# Nanobody variants against a Maricaulis STAS/SEC14 domain-containing protein

Target, a STAS/SEC14 domain-containing protein from Maricaulis: MNFSIDFEAENGLCVYRISGKLAPDELLSVFAMARIQPGWSDDYDFLTILDHVSLSDIRADSVTRMMDTMRENDDARPSHKRRAAIVCNDPFSKATLTYWELASRNRLTTEERVFQHETQARAWLAAARTMSNAAN

Starting nanobody, numbered sequentially along the chain: QVQLQESGGGLVQAGGSLRLSCAASGSTSRIVYMGWYRQAPGKQRELLASIYIAGITEYADSVKDRFTISRDNAKNTVYLQINSLKPEDTAVYYCNSRLFSYTGSLPEYWGQGTQVTVSS

Backbone model:
Amino acid sequence: MNFSIDFEAENGLCVYRISGKLAPDELLSVFAMARIQPGWSDDYDFLTILDHVSLSDIRADSVTRMMDTMRENDDARPSHKRRAAIVCNDPFSKATLTYWELASRNRLTTEERVFQHETQARAWLAAARTMSNAAN
Amino acid sequence: QVQLQESGGGLVQAGGSLRLSCAASGSTSRIVYMGWYRQAPGKQRELLASIYIAGITEYADSVKDRFTISRDNAKNTVYLQINSLKPEDTAVYYCNSRLFSYTGSLPEYWGQGTQVTVSS
Repeated sequence: MNFSIDFEAENGLCVYRISGKLAPDELLSVFAMARIQPGWSDDYDFLTILDHVSLSDIRADSVTRMMDTMRENDDARPSHKRRAAIVCNDPFSKATLTYWELASRNRLTTEERVFQHETQARAWLAAARTMSNAAN
Repeated sequence: QVQLQESGGGLVQAGGSLRLSCAASGSTSRIVYMGWYRQAPGKQRELLASIYIAGITEYADSVKDRFTISRDNAKNTVYLQINSLKPEDTAVYYCNSRLFSYTGSLPEYWGQGTQVTVSS
């Protein structure tokens, strides 16, 4: 697995770029690394860009277990409902990511959504923040 | 809640080695990170080595040739092997753990520290 973590403060985003074979514990490790980095904000939305990734080690029971852990440990109170966009153009990952999106609906405090292209994901994140600010 | 108990410190001659241990108890299934720090008198606490739940490790440049972090998951214990010790390595060594949080800051816990004293 190769990864990078970038904070786009002007866009209010924590951006993950991930490639190679991804296991559940590696994903949790990457999330933890972001929290430790200088420049982290509890109000960031998330953009995860998967490029040439293998999700074969992330099975349905792993997804459910990860989401239960993420829900139980989610004690932050951000200023808005946060969103997580996942960008993946690989058809072999589609089943896993579809399950992730569905499983998150009633388990996570974040809204999780999968896109084929980064521009679509960024448009959705930008639109959501405008609506969230207006609702305040 | 996590409780951390450090051991393995002591007095050692320059050029020697020690293995520090940190045993975790309590809500250990939530631990995503464990790290070793040290603090010499009059100095700021400094990060030495980190290990994440996936086994990814990181080291401070000042120690990465001499220090090795490792983990025994069955015992919920993290080790710091410290080799080729120098008098300037004299400090209190602290274990740190952080619990996983998806959207917030990671809850952080510290051990009481163990003294390492390196004689010339």

All structures and binding outcomes described here were computed rather than measured.

## CDR3 beside target Ile36 and Asp42

The first variant carried R98G in the nanobody's CDR3 and was predicted to bind far worse than the starting design. Arg98 had rested against Ile36 on a target helix, whereas the glycine variant could not be placed reliably on the target. Glycine removes the whole side chain and loosens the backbone, and either effect may have unsettled the loop.

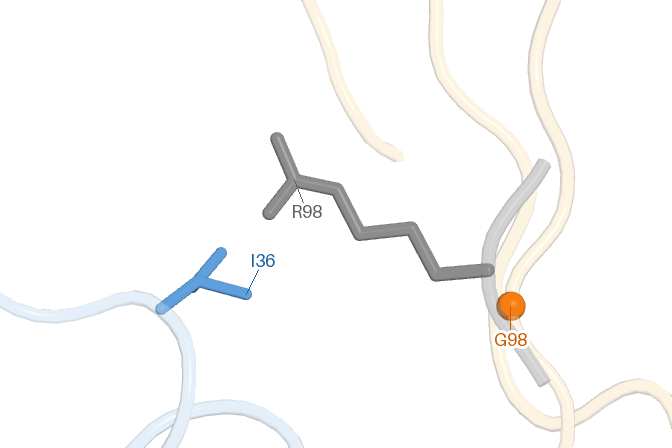
R98G beside target Ile36, with the old side chain in gray, the new one in orange and target residues in blue. Dashes in these pictures mark polar contacts in a single prediction; only those that persist from model to model count as bonds in the text.

With R98Y at the same position, computed binding again went far down. No dependable bound structure emerged to show whether tyrosine could take over the contact with target Ile36. Bulk alone apparently could not replace arginine, whose flexible reach or charge may matter. The starting design remained the running best.

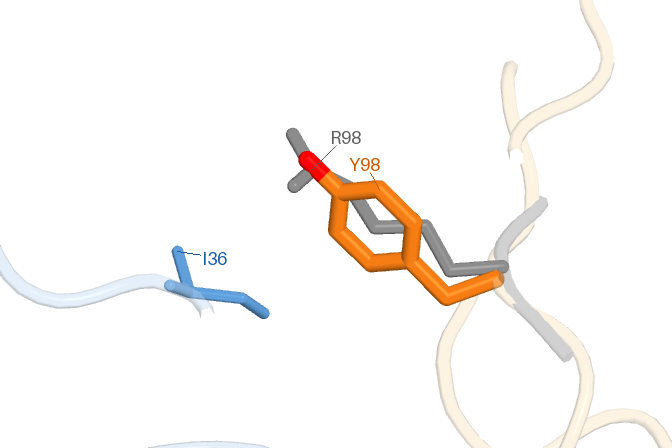
R98Y laid onto the earlier design's pose, with target Ile36.

S105P, further along CDR3, was predicted to bind better. Ser105 had only grazed Asp42 in a target loop, and proline settled against it. Elsewhere, nanobody Ile56 gained contact with target Met33, and nanobody Tyr102 with target Asp74. Proline restricts the backbone, so it may have held CDR3 in a shape suited to this surface. S105P was carried forward.

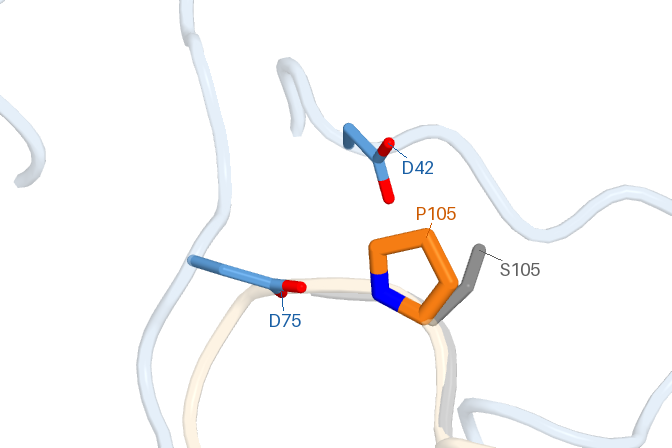
S105P with target Asp42 and Asp75.

## CDR2 along the target helix

The CDR2 mutation A54M sent computed binding far below that of the running best. Ala54 had fitted against target Asp25 and Glu26, with a backbone hydrogen bond to target Ser29. The methionine variant had no trustworthy placement. A plausible reading is that a backbone lying so close to the helix leaves room for a methyl group but little more.

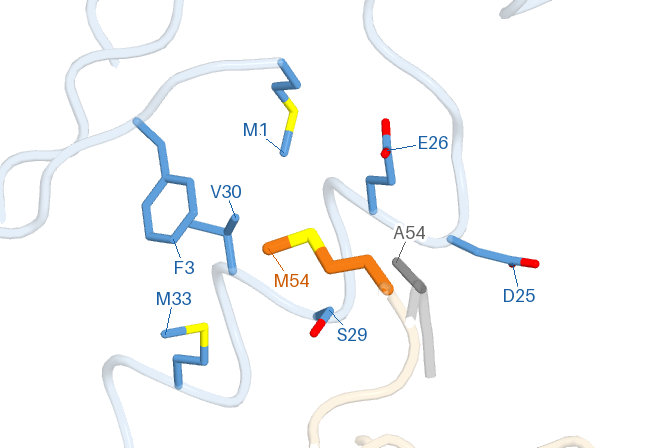
A54M with nearby target residues, including Asp25, Glu26 and Ser29.

Y52V, also in CDR2, was predicted to bind much worse. Tyr52 had stretched across target Ser29, Ala32, Met33 and Ile36, of which valine reached only Met33. Nanobody Arg30 also lost its hold on target Asn73, and nanobody Ile53 left target Asp25. New contacts from nanobody Ile56 and Phe100 to target Phe3 and Ala32, respectively, did not compensate. A short, branched side chain probably cannot cover this largely nonpolar helix face as a ring does.

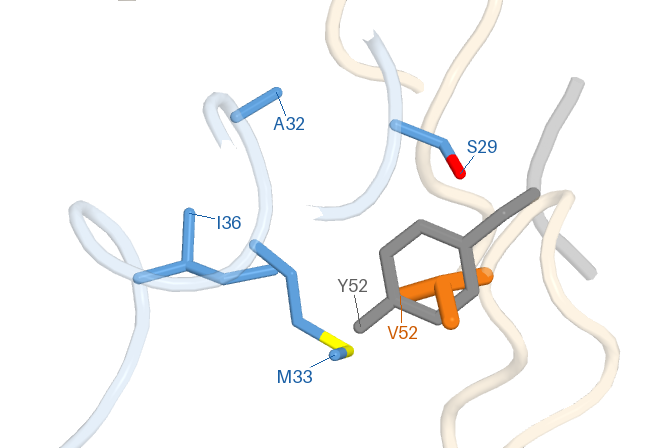
Y52V against target Ser29, Ala32, Met33 and Ile36.

## The CDR3 tip and neighbouring CDR1

Computed binding fell steeply with Y102F, which removed a hydroxyl from the tip of CDR3. Tyr102 had sat among target Phe31, Met70, Asp74 and Thr110 and formed a hydrogen bond to target Glu112. Phenylalanine kept the backbone hydrogen bond to target Arg35 and lay against target Phe46, Met70 and Thr110, but had no way to bond to Glu112. The neighbouring nanobody Thr103 also lost its contact with Phe46 and its backbone bond to Asp74. The hydroxyl therefore seemed to help anchor the whole tip.

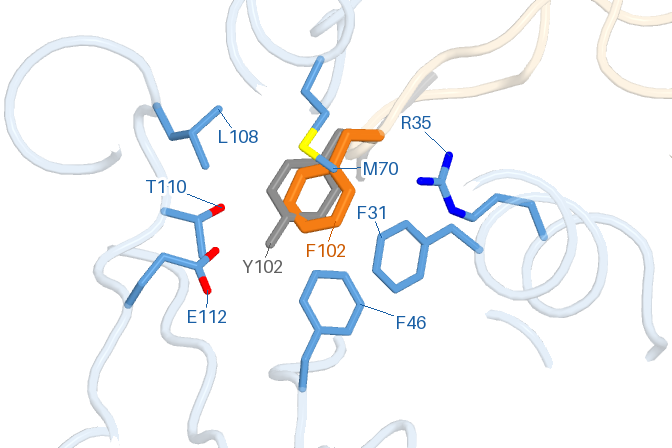
Y102F among target residues including Phe31, Phe46, Met70, Thr110 and Glu112.

The Y102W variant was predicted to bind worse than the running best, though the drop was smaller than for phenylalanine. Tryptophan contacted target Phe31, Phe46, Met70 and Thr110, kept the backbone bond to Arg35, and added hydrogen bonds to Thr110 and, backbone to backbone, to Met70. The Glu112 bond was gone, as were the contacts between nanobody Arg30 and target Asn73. A ring that can still donate a hydrogen bond may be a partial substitute for tyrosine. Tyr102 stayed.

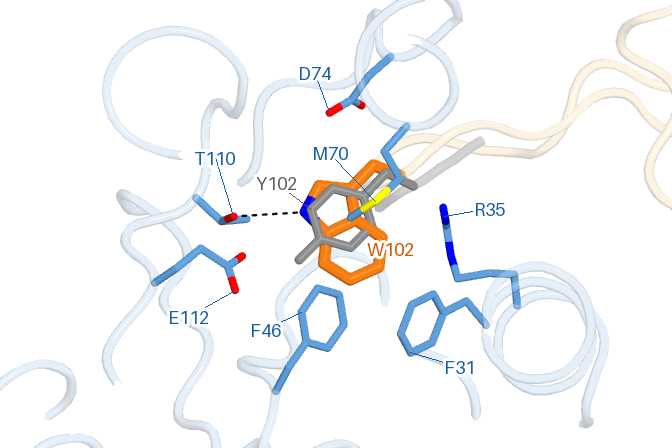
Y102W among target residues including Phe31, Met70, Thr110 and Glu112.

G104R, in the same loop, made computed binding go up. Gly104 had only skimmed target Arg35, Asp42 and the stretch from Asp74 to Ala76. Arginine lay against Asp74, and nanobody Ser101 gained a hydrogen bond to that residue. A positive side chain plausibly suited these aspartate-rich loops, even though it came close to the like charge of target Arg82. The gain came despite lost contacts between nanobody Arg30 and target Asn73 and between nanobody Tyr102 and target Asp74. G104R joined S105P in the running best.

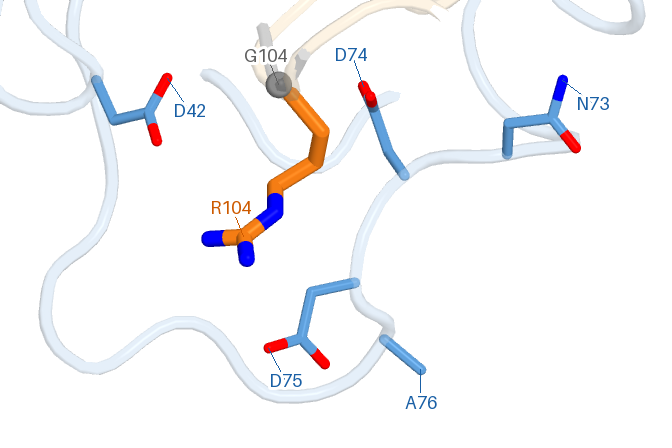
G104R with target Asp42, Asn73, Asp74, Asp75 and Ala76.

Next door, T103S gave a variant predicted to bind far worse. Thr103 had touched target Phe46, Asp74 and Arg82, with backbone hydrogen bonds to Asp74 and Arg82 and a side-chain bond to Asp74. Serine retained only the interactions with Arg82. In CDR1, Arg30 lost its salt bridge to target Glu72, and Val32 its contact with target Leu28. Since serine keeps the hydroxyl, threonine's methyl group probably mattered, both by filling space and by orienting that hydroxyl.

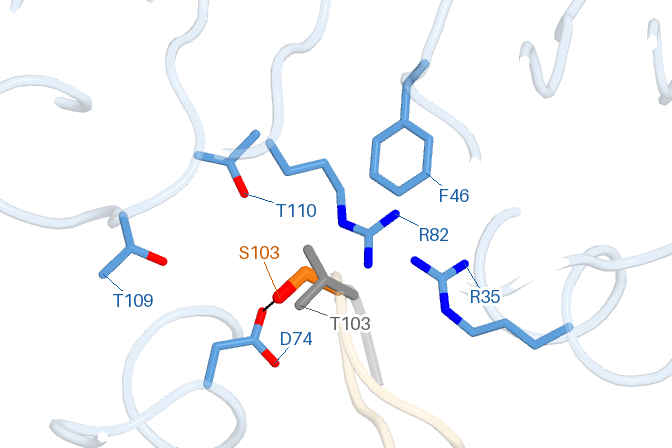
T103S with target residues including Phe46, Asp74 and Arg82.

The CDR1 mutation R30L was predicted to bind better. In the running best, Arg30 had leaned on target Thr69 and Glu72 and formed a salt bridge with the latter. Leucine kept only the Thr69 contact, and nanobody Val32 parted from target Leu28. These contacts do not explain the gain, although an exposed salt bridge often contributes little and leucine has less flexibility to give up on binding. The running best now carried R30L, G104R and S105P.

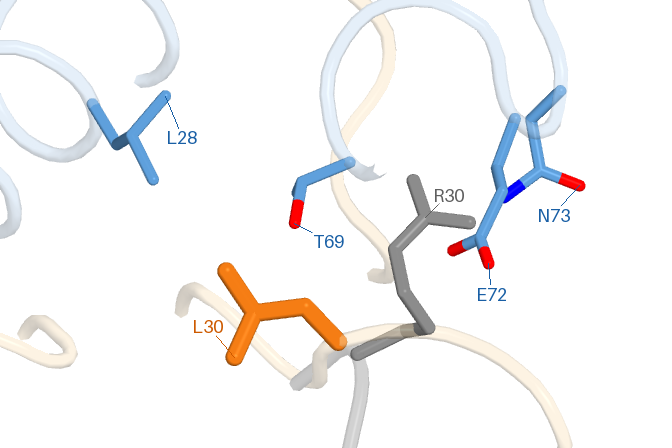
R30L with target Leu28, Thr69, Glu72 and Asn73.

Back at the CDR3 tip, Y102V brought a large fall in computed binding. Tyr102 was by then surrounded by target Phe31, Phe46, Met70, Thr110 and Glu112, and still bonded to Glu112 and, through its backbone, to Arg35. The valine variant yielded no reliable complex. With neither a ring nor a polar group, valine presumably could neither fill this site nor reach the glutamate.

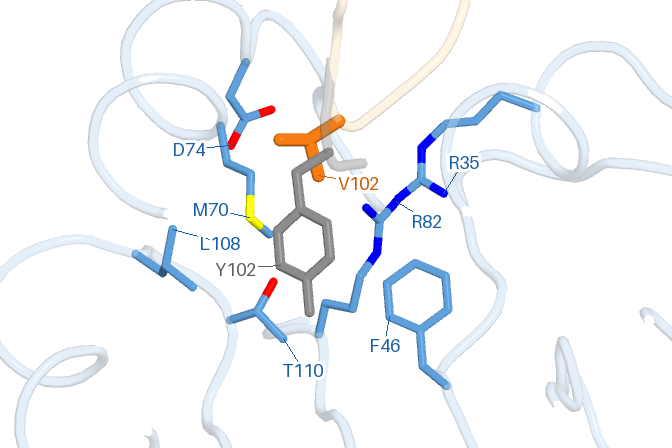
Y102V with target residues including Arg35, Phe46, Met70 and Thr110.

Y102F was then tried on the updated running best and was once more predicted to bind far worse. This time the position of the nanobody was too uncertain for its contacts to be read. G104R and R30L had evidently not made the hydroxyl dispensable, which supported the inference that its bond to target Glu112 was important.

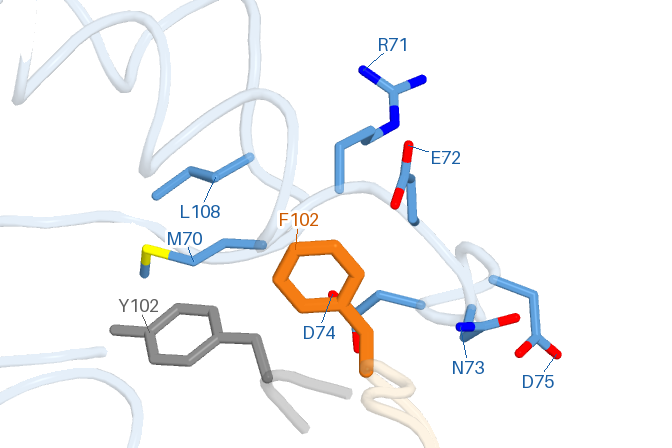
Y102F laid onto the earlier design's pose, with target Met70 through Asp75 and Leu108.

## CDR1 at the rim and CDR2 on the helix face

Y33Q in CDR1 left computed binding about the same. Tyr33 had lain against target Ile36, which glutamine only brushed. That contact appeared to contribute little, perhaps because nanobody Tyr52, Arg98 and Leu106 also covered Ile36. The mutation was not carried forward.

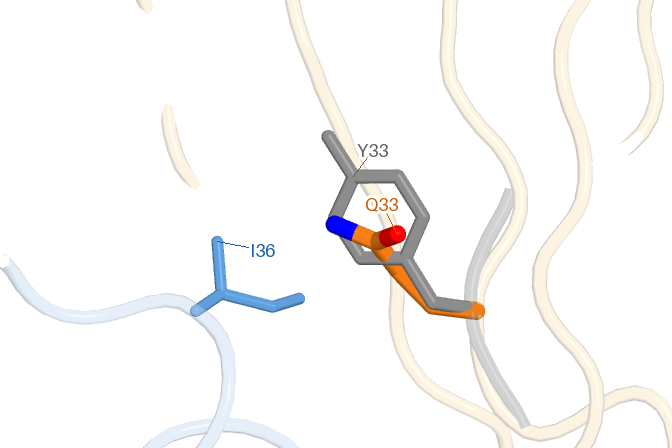
Y33Q beside target Ile36.

With T28L, earlier in CDR1, computed binding went down sharply. Thr28 had made only glancing contact with target Glu72, yet the leucine variant could not be positioned with any certainty. So slight a contact does not account for the result. The small polar residue may instead have supported the shape of CDR1.

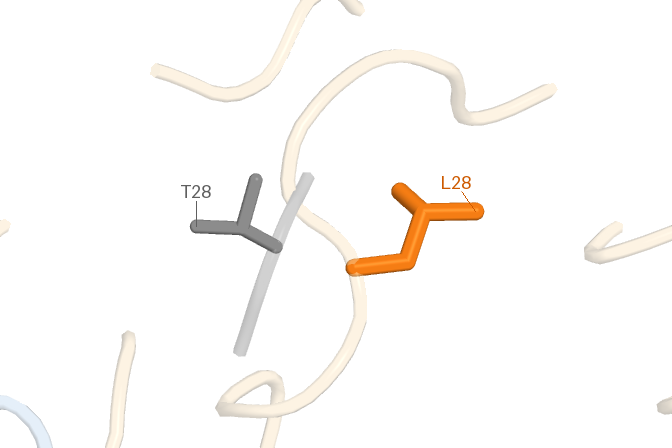
T28L laid onto the earlier design's pose, with no target residue close enough to be drawn.

The CDR2 variant Y52W was predicted to bind about as well as the running best. Tryptophan preserved tyrosine's contacts with target Ala32, Met33 and Ile36 but not Ser29, while nanobody Tyr33 and Leu106 lost touch with Ile36. Another broad aromatic ring could apparently cover the helix face, though the extra size brought no net gain. Tyr52 was retained.

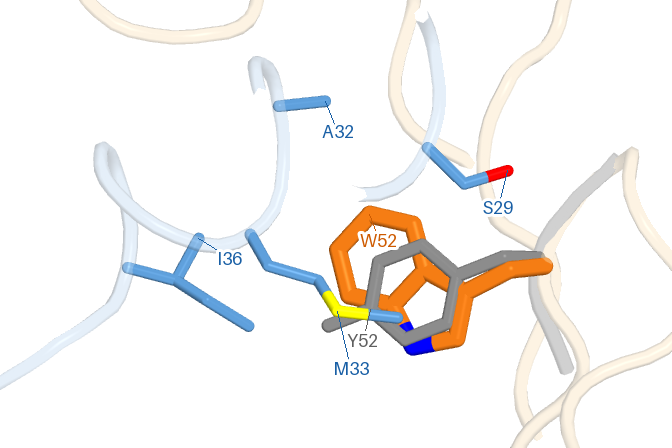
Y52W against target Ser29, Ala32, Met33 and Ile36.

A54L, in the same loop, lowered computed binding greatly. Alanine's close fit against target Asp25 and Glu26, with its backbone bond to Ser29, gave way to a complex too uncertain to interpret. Leucine thus behaved like methionine, strengthening the suggestion that a large hydrophobic side chain does not fit beside these acidic residues.

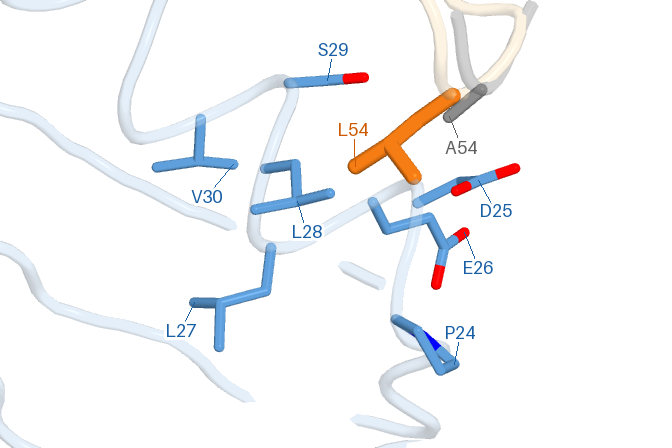
A54L laid onto the earlier design's pose, with target Pro24 through Val30.

Y52R was predicted to bind far worse. Where Tyr52 had spanned target Ser29, Ala32, Met33 and Ile36, the arginine variant found no convincing bound arrangement. Taken with valine and tryptophan, this suggested that the position needs a flat aromatic surface, which a long, charged chain does not supply.

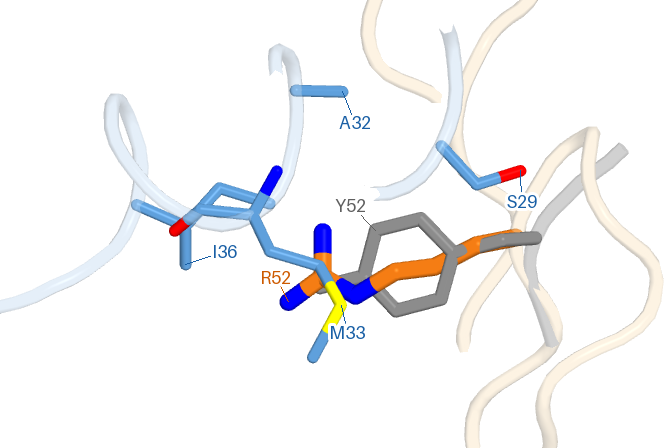
Y52R laid onto the earlier design's pose, with target Ser29, Ala32, Met33 and Ile36.

## The whole interface

The best design overall combined R30L, G104R and S105P: QVQLQESGGGLVQAGGSLRLSCAASGSTSLIVYMGWYRQAPGKQRELLASIYIAGITEYADSVKDRFTISRDNAKNTVYLQINSLKPEDTAVYYCNSRLFSYTRPLPEYWGQGTQVTVSS

It was predicted to bind far better than the starting nanobody, and its interface was modelled with confidence. In this structure, nanobody Arg104 formed a salt bridge with target Asp42 and lay against target Asp74 and Arg77, with the like charges of Arg77 and Arg82 close by. Target Asn73 was engaged by nanobody Ser29, Phe100, Ser101 and Pro107.

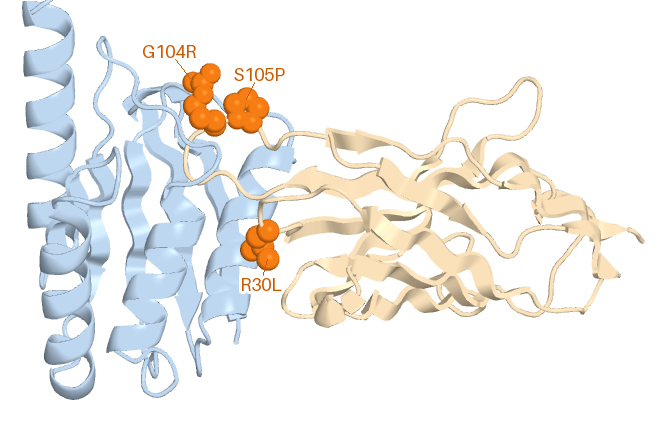
The final complex, with the target in pale blue, the nanobody in pale orange and the side chains that differ from the start as orange spheres.

The predictions favored a binder anchored by the tip of CDR3. Nanobody position 102 did best with tyrosine, its ring among target Phe31, Phe46 and Met70 and its hydroxyl on Glu112. Position 103 did far better with threonine than serine beside target Phe46 and Asp74. Arginine at 104 and proline at 105 suited the loops around target Asp42 and Asp74, and arginine was preferred at 98. Nanobody Phe100 and Leu106 also covered nonpolar target surface, but were never varied.

Along the target helix from Asp25 to Ile36, the predictions favored an aromatic ring, tyrosine or tryptophan, at nanobody position 52 and the small alanine at 54. In CDR1, leucine was preferred to arginine at 30, and position 33 tolerated glutamine. The changes to avoid were bulky hydrophobic residues at 54, valine or arginine at 52, glycine or tyrosine at 98, leucine at 28, and loss of either the Tyr102 hydroxyl or the Thr103 methyl group.